The starting design was a 91-residue minibinder directed at an NADH:ubiquinone oxidoreductase intermediate-associated protein 30 domain-containing protein. Nothing here was measured experimentally: all structures and binding outcomes were computational predictions.

Target sequence: MNLNPAWEYVADNVMGGVSNGGMRQETYQSRKAAILYGNLSLDNNGGFIQIASDLNSDGTAFDASMWTGLELDVSGNSDRYDIRLRTDQLTKPWESFRTEFTATPDWQTLRIPFGTFTSHKTEAIFDPTQLRRIGILAIGRKFHAEVAVAGVRLYRI

Starting binder sequence: MSEEEKRRMVERVARLLKENGREYLEEKERGIPDYELYLFKEWLKRARKKAKEAGNMELYNYLDQLIKAVAAGDAKEFAKILEEILKRFGV

This is the structural model for those sequences.
Amino acid sequence: MNLNPAWEYVADNVMGGVSNGGMRQETYQSRKAAILYGNLSLDNNGGFIQIASDLNSDGTAFDASMWTGLELDVSGNSDRYDIRLRTDQLTKPWESFRTEFTATPDWQTLRIPFGTFTSHKTEAIFDPTQLRRIGILAIGRKFHAEVAVAGVRLYRI
Amino acid sequence: MSEEEKRRMVERVARLLKENGREYLEEKERGIPDYELYLFKEWLKRARKKAKEAGNMELYNYLDQLIKAVAAGDAKEFAKILEEILKRFGV
Repeated sequence: MNLNPAWEYVADNVMGGVSNGGMRQETYQSRKAAILYGNLSLDNNGGFIQIASDLNSDGTAFDASMWTGLELDVSGNSDRYDIRLRTDQLTKPWESFRTEFTATPDWQTLRIPFGTFTSHKTEAIFDPTQLRRIGILAIGRKFHAEVAVAGVRLYRI
Repeated sequence: MSEEEKRRMVERVARLLKENGREYLEEKERGIPDYELYLFKEWLKRARKKAKEAGNMELYNYLDQLIKAVAAGDAKEFAKILEEILKRFGV
């Protein structure tokens, strides 16, 4: 099932950070993609750039319980990036479920079972019935980010 | 949404705002990372939307003021508004 995220770019500069970058929507290595790019700085309590989207345009939860996990087509500069999921079960803004991937130069299709996402700042166990939001995140160190996302899907075995 | 569902939504928003707002003030004093500050601002925007869906424009306007205080980095104004909310909504 194709999710077709409406990606929104956000960087730490909206909170006073000095990372610079953006999102482009263009052909990347022969595929139409959303490209998160920039130079991360930890200065001024900064150190993040992201693209993120609610799964439903009205911001309500989506029931993904019929699905095994997330499937993404990704390419980039061989650096590491987070995928972060947010659900309606979370009560604090900084809670999420996360996994990491390497954006290899050749296009790859990642298949990530929901069970492999780890809880971040919460003891909650990921509940696929309450899935709300997905983000692709470069965070926590000084580096050049370049990661392209061509497709985002739910898959089942 | 029933009137009971609206009341429960407002009550839940106010209770969570007590917890999350106090944590924000504590972390602001220690220096809060920009990503966590961004997440808190987004959480406030979602709470403001829930207040509107429940038809509680008083809570909506308070949350709008909190969002502006976070954007300005004004912890004293945030704390003042938070205390008004907690008194008004019985938390």

The binder sat on the target through two helices. On helix 1, Leu16, Asn20 and Glu23 met the target loop running from Thr91 to Trp94. Helix 2 touched the same loop, laid Tyr35 and Tyr38 on the target strands around Phe48, and placed Asp34 near target Asp12, Met15 and Asn45. Each round was built on, and compared with, the best design so far, called the incumbent.

## Round 1: D34L, K41Y

Binder Asp34 lay close to target Asp12 and hydrogen-bonded to the Gly17 backbone, while binder Lys41 rested on target Met15. The predicted consequence of D34L and K41Y was a gain in binding, and the variant became the incumbent.

Leu34 nestled against target Asp12, Met15, Gly16, Asn45 and Gly46, keeping the backbone bond to Asn45, and Tyr41 stayed on Met15. Binder Gly31 and Ile32 added backbone hydrogen bonds to Asn45, and Tyr35 replaced Tyr38 as the partner of target Gln50. Removing the repulsion between two aspartates was a plausible cause, though this round alone could not separate the mutations.

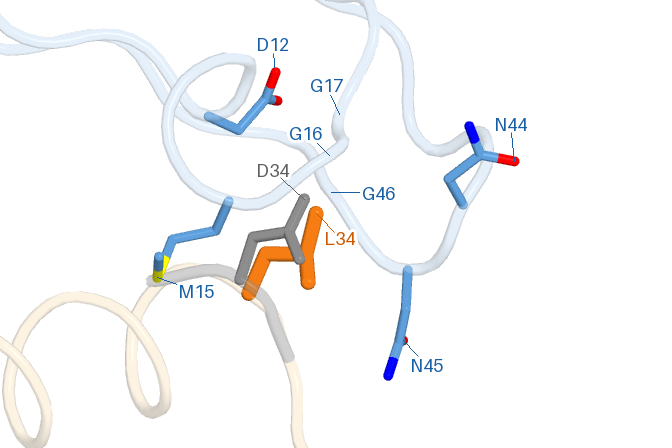
D34L among target Asp12, Met15 and Asn45, with the old side chain gray, the new one orange and target residues blue. Here and below, any dashes link polar atoms that lie close in one sampled model; a bond that most other predictions lack is treated as absent in the text.

## Round 2: L39K

L39K replaced a helix 2 leucine that contacted target Arg86 and Pro93. The variant was predicted to bind worse and was set aside.

Lys39 still reached Pro93 but brought a positive charge near target Arg86 and Arg133, and binder Ile32 lost its bond to Asn45. Repulsion from the arginines was the likely cost.

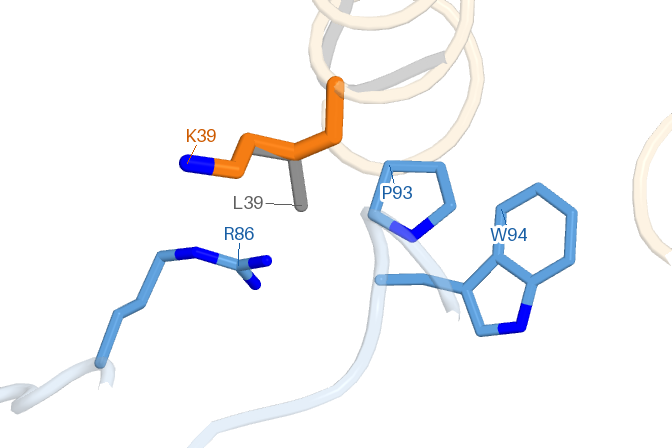
L39K beside target Arg86, Pro93 and Trp94.

## Round 3: Y24F, L34D

Y24F altered a tyrosine that only grazed target Trp94, and L34D replaced the leucine lying against target Asp12 and Met15. Together they made predicted binding far weaker, and the incumbent stayed.

The complex could not be modelled reliably, leaving no contacts to read. Renewed repulsion from Asp12 may have contributed, but the starting design had docked with Asp34, so that was at most a partial explanation.

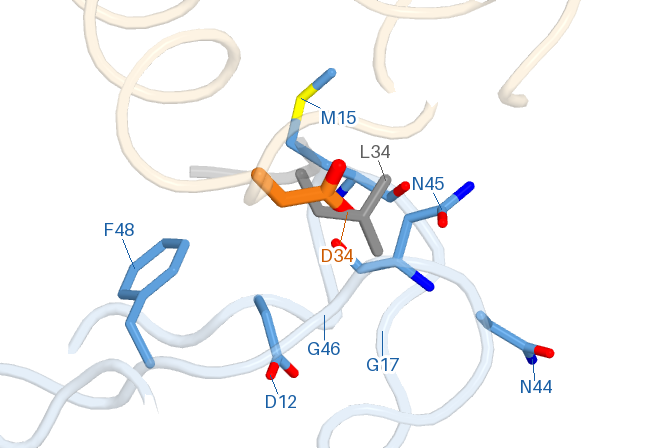
L34D with target Asp12, Met15, Asn45 and Phe48.

## Round 4: Y41K

Y41K restored the original lysine in place of a tyrosine resting on target Met15. In predicted binding the variant ranked alongside the incumbent, which was retained.

Lys41 also contacted Met15, suggesting that its aliphatic stem served as well as a ring. Because this variant differed from the start only by D34L, it pointed to that mutation as the source of the gain in round 1.

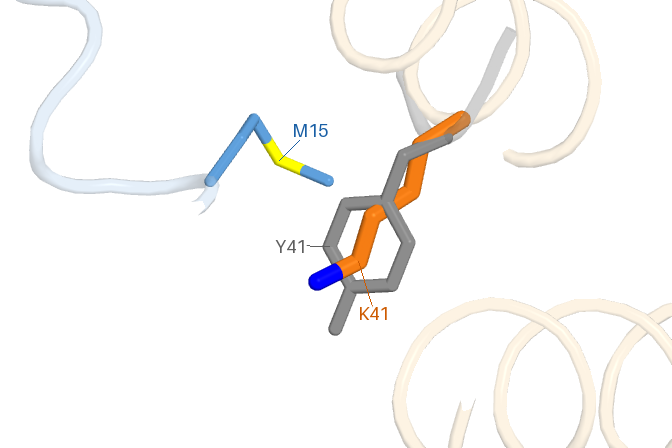
Y41K next to target Met15.

## Round 5: P33S

Binder Pro33, in the loop before helix 2, made only glancing contact with target Asn45. P33S had essentially no computed effect on complex formation and was not adopted.

Ser33 was just as peripheral, which probably explained the tolerance. Binder Tyr35 lost its bond to target Gln50 and Tyr38 its contact with Met15, at no evident cost.

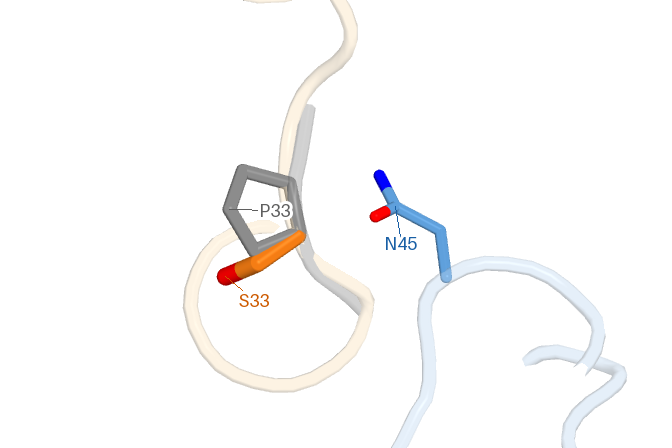
P33S near target Asn45.

## Round 6: I32A, L34A, E36D

Binder Ile32 bonded through its backbone to target Asn45, Leu34 filled the space by Met15 and Gly46, and Glu36 formed a salt bridge with target Lys121. With all three shortened by I32A, L34A and E36D, the variant was expected to bind worse and was dropped.

Asp36 preserved the salt bridge, but Ala32 hardly reached Asn45. Ala34 kept the backbone bond to Asn45 while packing against Asp12 alone. Lost packing at position 34 was a reasonable, though unisolated, explanation.

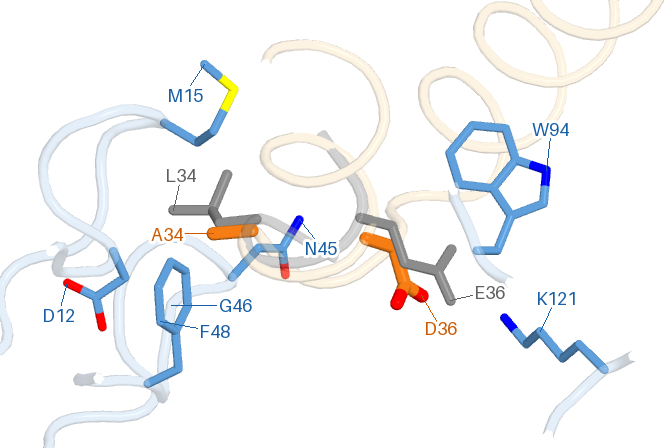
L34A and E36D with target Asp12, Met15, Asn45 and Lys121.

## Round 7: L34F, F40S

L34F enlarged the residue tucked against target Met15, Gly16 and Gly46, and F40S removed a ring lying on target Pro93 and Trp94. The pair made modelled binding far weaker, and neither was kept.

No dependable binding pose emerged. Phenylalanine may have been too bulky at position 34, serine may have given up useful nonpolar contact at 40, or both.

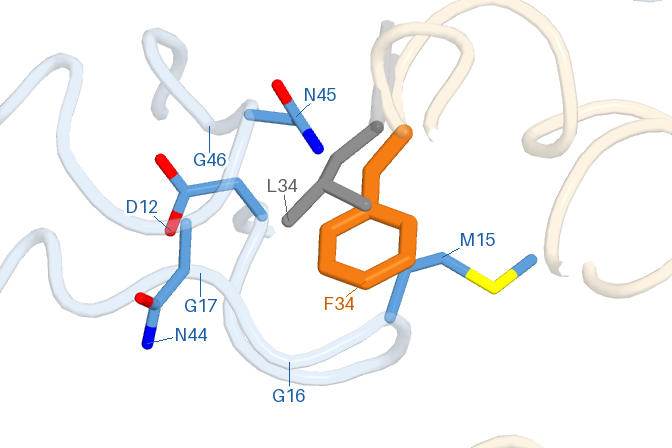
L34F among target Asp12, Met15, Gly16, Asn45 and Gly46.

## Round 8: N20I, Y35F, L39Y

Binder Asn20 hydrogen-bonded to the backbone of target Thr91. Tyr35 covered target Phe48, Leu137 and Ile139 and bonded to Gln50, while Leu39 met target Arg86 and Pro93. With N20I, Y35F and L39Y, the predictions placed the binder far below the incumbent, which stood.

The variant's placement on the target was too uncertain to interpret. It lacked two hydrogen-bonding groups and carried more bulk at position 39, any of which could have mattered.

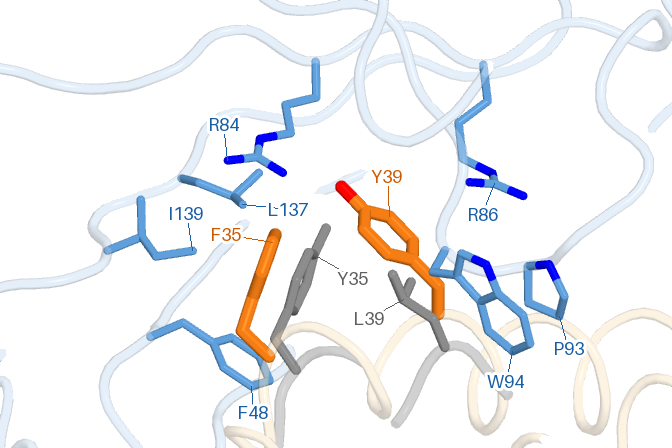
Y35F and L39Y with target Phe48, Arg86, Pro93, Leu137 and Ile139.

## Round 9: E23D, L34D, Y38F

Binder Glu23 paired with target Lys92 and hydrogen-bonded to Trp94, Leu34 adjoined target Asp12, and Tyr38 lay on target Val10, Val14, Met15 and Phe48. The computed result of E23D, L34D and Y38F was a large loss of binding, so the incumbent was unchanged.

Again no trustworthy complex was obtained. Sharing L34D with round 3 cast suspicion on an acid beside Asp12, although the shorter reach of Asp23 could also have hurt.

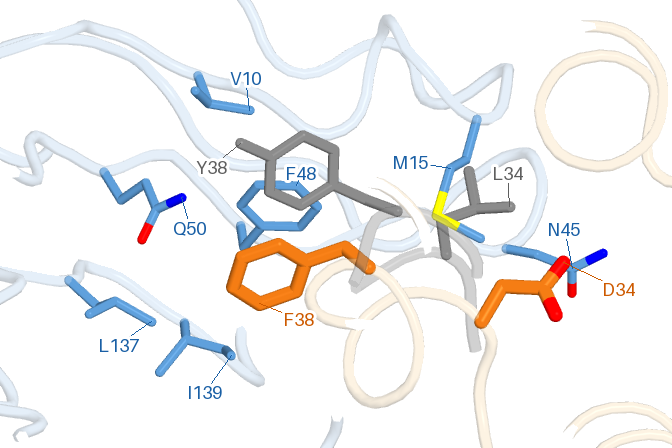
L34D and Y38F with target Val10, Met15, Asn45, Phe48 and Gln50.

## Round 10: E27K

E27K reversed the charge of a helix 1 residue that had no consistent contact with the target. This variant was predicted to bind better and became the incumbent.

Lys27 lay against target Trp94, while binder Tyr38 lost contact with Met15. Lysine can pack its long chain along an indole ring, and that benefit apparently outweighed the nearby positive charge of target Lys121.

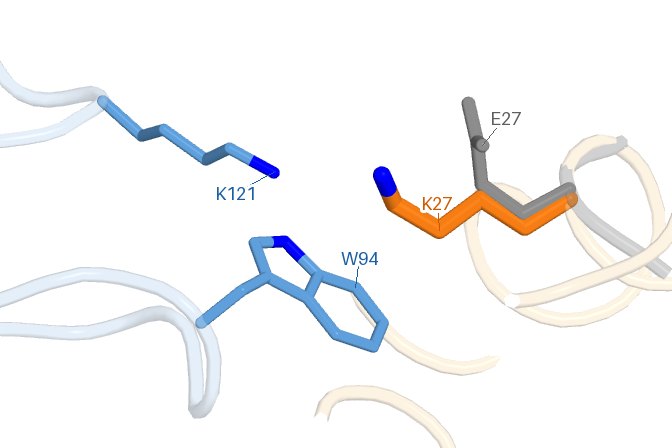
E27K beside target Trp94 and Lys121.

## Round 11: E23L, Y24I, K27F

Three helix 1 residues surrounded target Trp94: Glu23 bonded to it and to Lys92, Tyr24 brushed it, and Lys27 leaned on it. E23L, Y24I and K27F made predicted binding far weaker and were discarded.

Leu23 and Ile24 both contacted Trp94, but Phe27 scarcely did, and binder Phe40 lost touch with it. The salt bridge and hydrogen bond from position 23 were gone, suggesting that nonpolar contact could not replace these polar interactions.

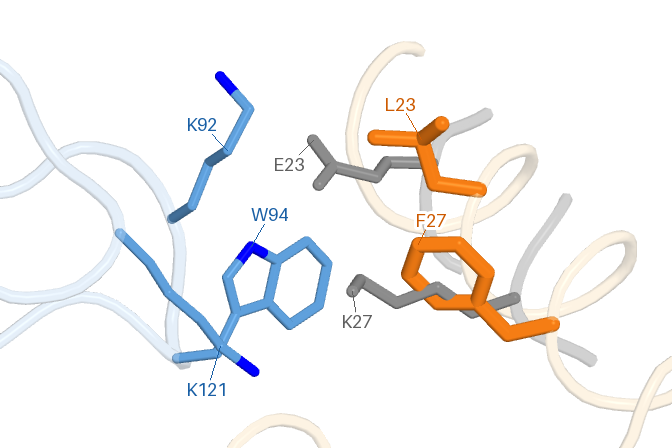
E23L and K27F with target Lys92, Trp94 and Lys121.

## Round 12: Y38F, L39I

Binder Tyr38 sat on target Val10 and Phe48, and Leu39 on target Arg86 and Pro93. With Y38F and L39I, the design ranked below the incumbent in predicted binding and was not retained.

Phe38 added contact with Met15, Ile39 exchanged Arg86 for Trp94, and binder Arg46 gained a salt bridge to target Asp88. Tyr35 lost its bond to Gln50, but that had been harmless in round 5, so the contacts offered no clear explanation.

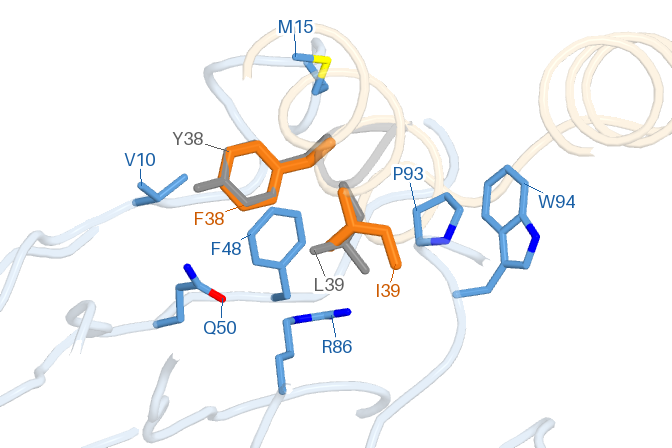
Y38F and L39I with target Val10, Phe48, Arg86, Pro93 and Trp94.

## Round 13: Y38F, F40W

Y38F again removed the hydroxyl from the ring over target Val10 and Phe48, while F40W enlarged the ring on target Pro93 and Trp94. The pair made no appreciable difference to modelled binding, and the incumbent remained.

Phe38 again picked up Met15, Trp40 kept both loop contacts, and the salt bridge from binder Arg46 to Asp88 appeared again. Unless the mutations offset each other, the Tyr38 hydroxyl was dispensable, making the β-branched Ile39 the likelier problem in round 12.

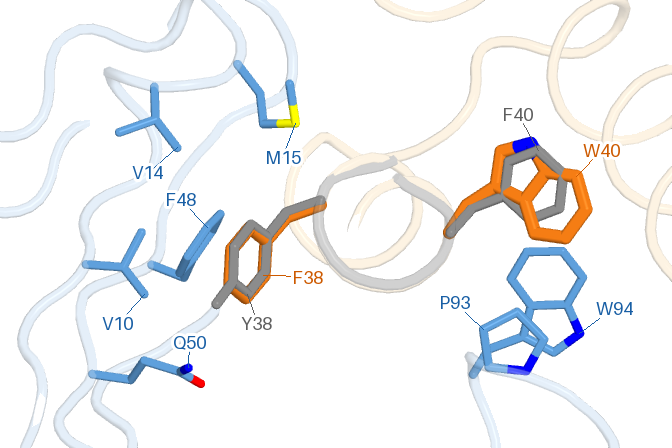
Y38F and F40W with target Val10, Met15, Phe48, Pro93 and Trp94.

## Round 14: L37A, F40M, Y41K

Binder Leu37 and Tyr41 both touched target Met15, and Phe40 spanned target Pro93 and Trp94. The variant carrying L37A, F40M and Y41K was predicted to bind better, and all three mutations passed into the incumbent.

Ala37 largely withdrew from Met15, Lys41 stayed on it, and binder Tyr38 regained contact with it. Met40 touched only Trp94. A smaller residue at 37 or a flexible one at 40 may have let the helix settle, but neither was tested alone. Y41K by itself had been neutral.

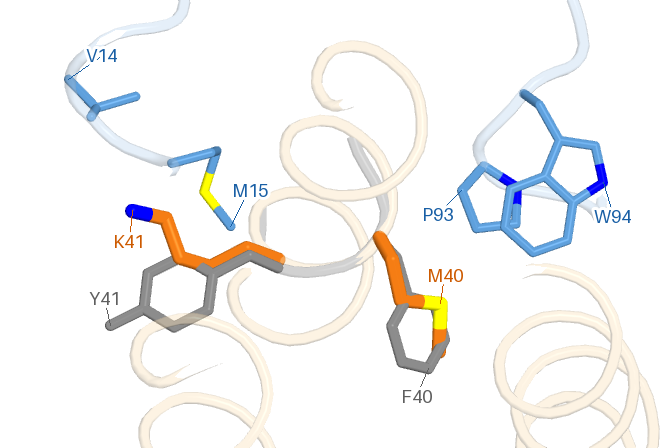
F40M and Y41K with target Val14, Met15, Pro93 and Trp94.

## Round 15: L16F, L39F

Binder Leu16 contacted target Thr91, and Leu39 contacted target Pro93. L16F and L39F made computed binding far weaker and were not carried forward.

Phe16 shifted to Pro93, and Phe39 met both Arg86 and Pro93. Binder Asn20 and Trp43 lost their hold on Pro93, and Glu23 its hydrogen bond to Trp94. Despite some new contacts elsewhere, the larger rings seemed to disturb the fit around this loop.

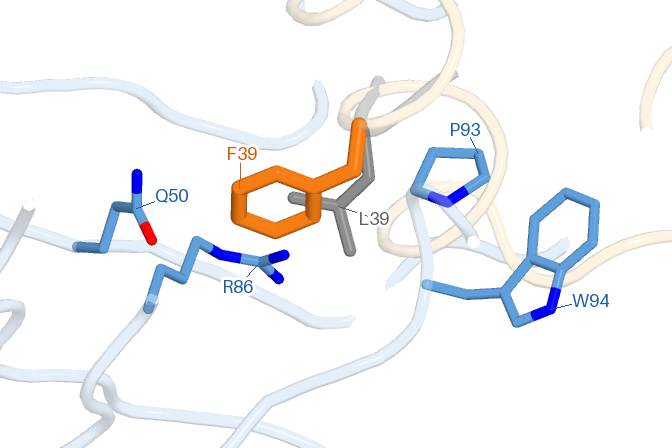
L39F with target Gln50, Arg86, Pro93 and Trp94.

## Round 16: K27Q, Y35L, L39P

Binder Lys27 lay on target Trp94 and Leu39 on Pro93, while Tyr35 covered target Phe48, Leu137 and Ile139 and bonded to Gln50 and Arg86. With K27Q, Y35L and L39P, predicted binding fell far below that of the incumbent, which was kept.

Gln27 only skimmed Trp94, and Leu35 retained just Ile139. Pro39 contacted Arg86, Pro93 and Trp94, but proline tends to distort a helix. All three changes could have contributed.

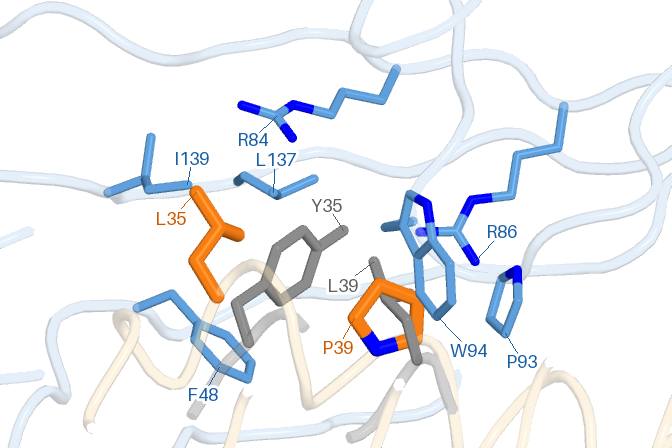
Y35L and L39P with target Phe48, Arg86, Pro93, Leu137 and Ile139.

## The final design

The round 14 variant was the best overall and ranked far above the start in predicted binding. It carried E27K, D34L, L37A and F40M, and its interface was modelled with confidence.

Final binder sequence: MSEEEKRRMVERVARLLKENGREYLEKKERGIPLYEAYLMKEWLKRARKKAKEAGNMELYNYLDQLIKAVAAGDAKEFAKILEEILKRFGV

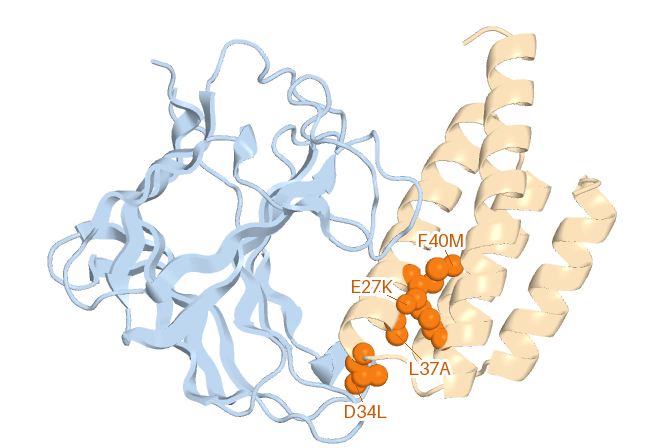
The final complex, with the target pale blue, the binder pale orange and side chains that differ from the start as orange spheres.

## What the target wants from a binder

The predictions favored leucine at binder position 34, a medium-sized nonpolar side chain beside target Asp12 and Met15, with a backbone bond to Asn45. Over the target strands they favored Tyr35, for its packing and hydrogen bonds, and accepted tyrosine or phenylalanine at 38. Along the target's Thr91 to Trp94 loop, the preferred binder combined Leu16 and Leu39 with polar contacts from Asn20 and Glu23, and Lys27 against the tryptophan. Binder Glu36 and Arg46 supplied salt bridges to target Lys121 and Asp88. Positions 33 and 41 tolerated the substitutions tried, 37 could be small, and 40 accommodated several large nonpolar residues.

The predictions disfavored positive charge at binder position 39, near target Arg86 and Arg133. On the less direct evidence of combined mutations, they also argued against aspartate, alanine or phenylalanine at 34, against aromatic residues, isoleucine or proline at 39, and against stripping the polar groups from positions 20, 23 and 35.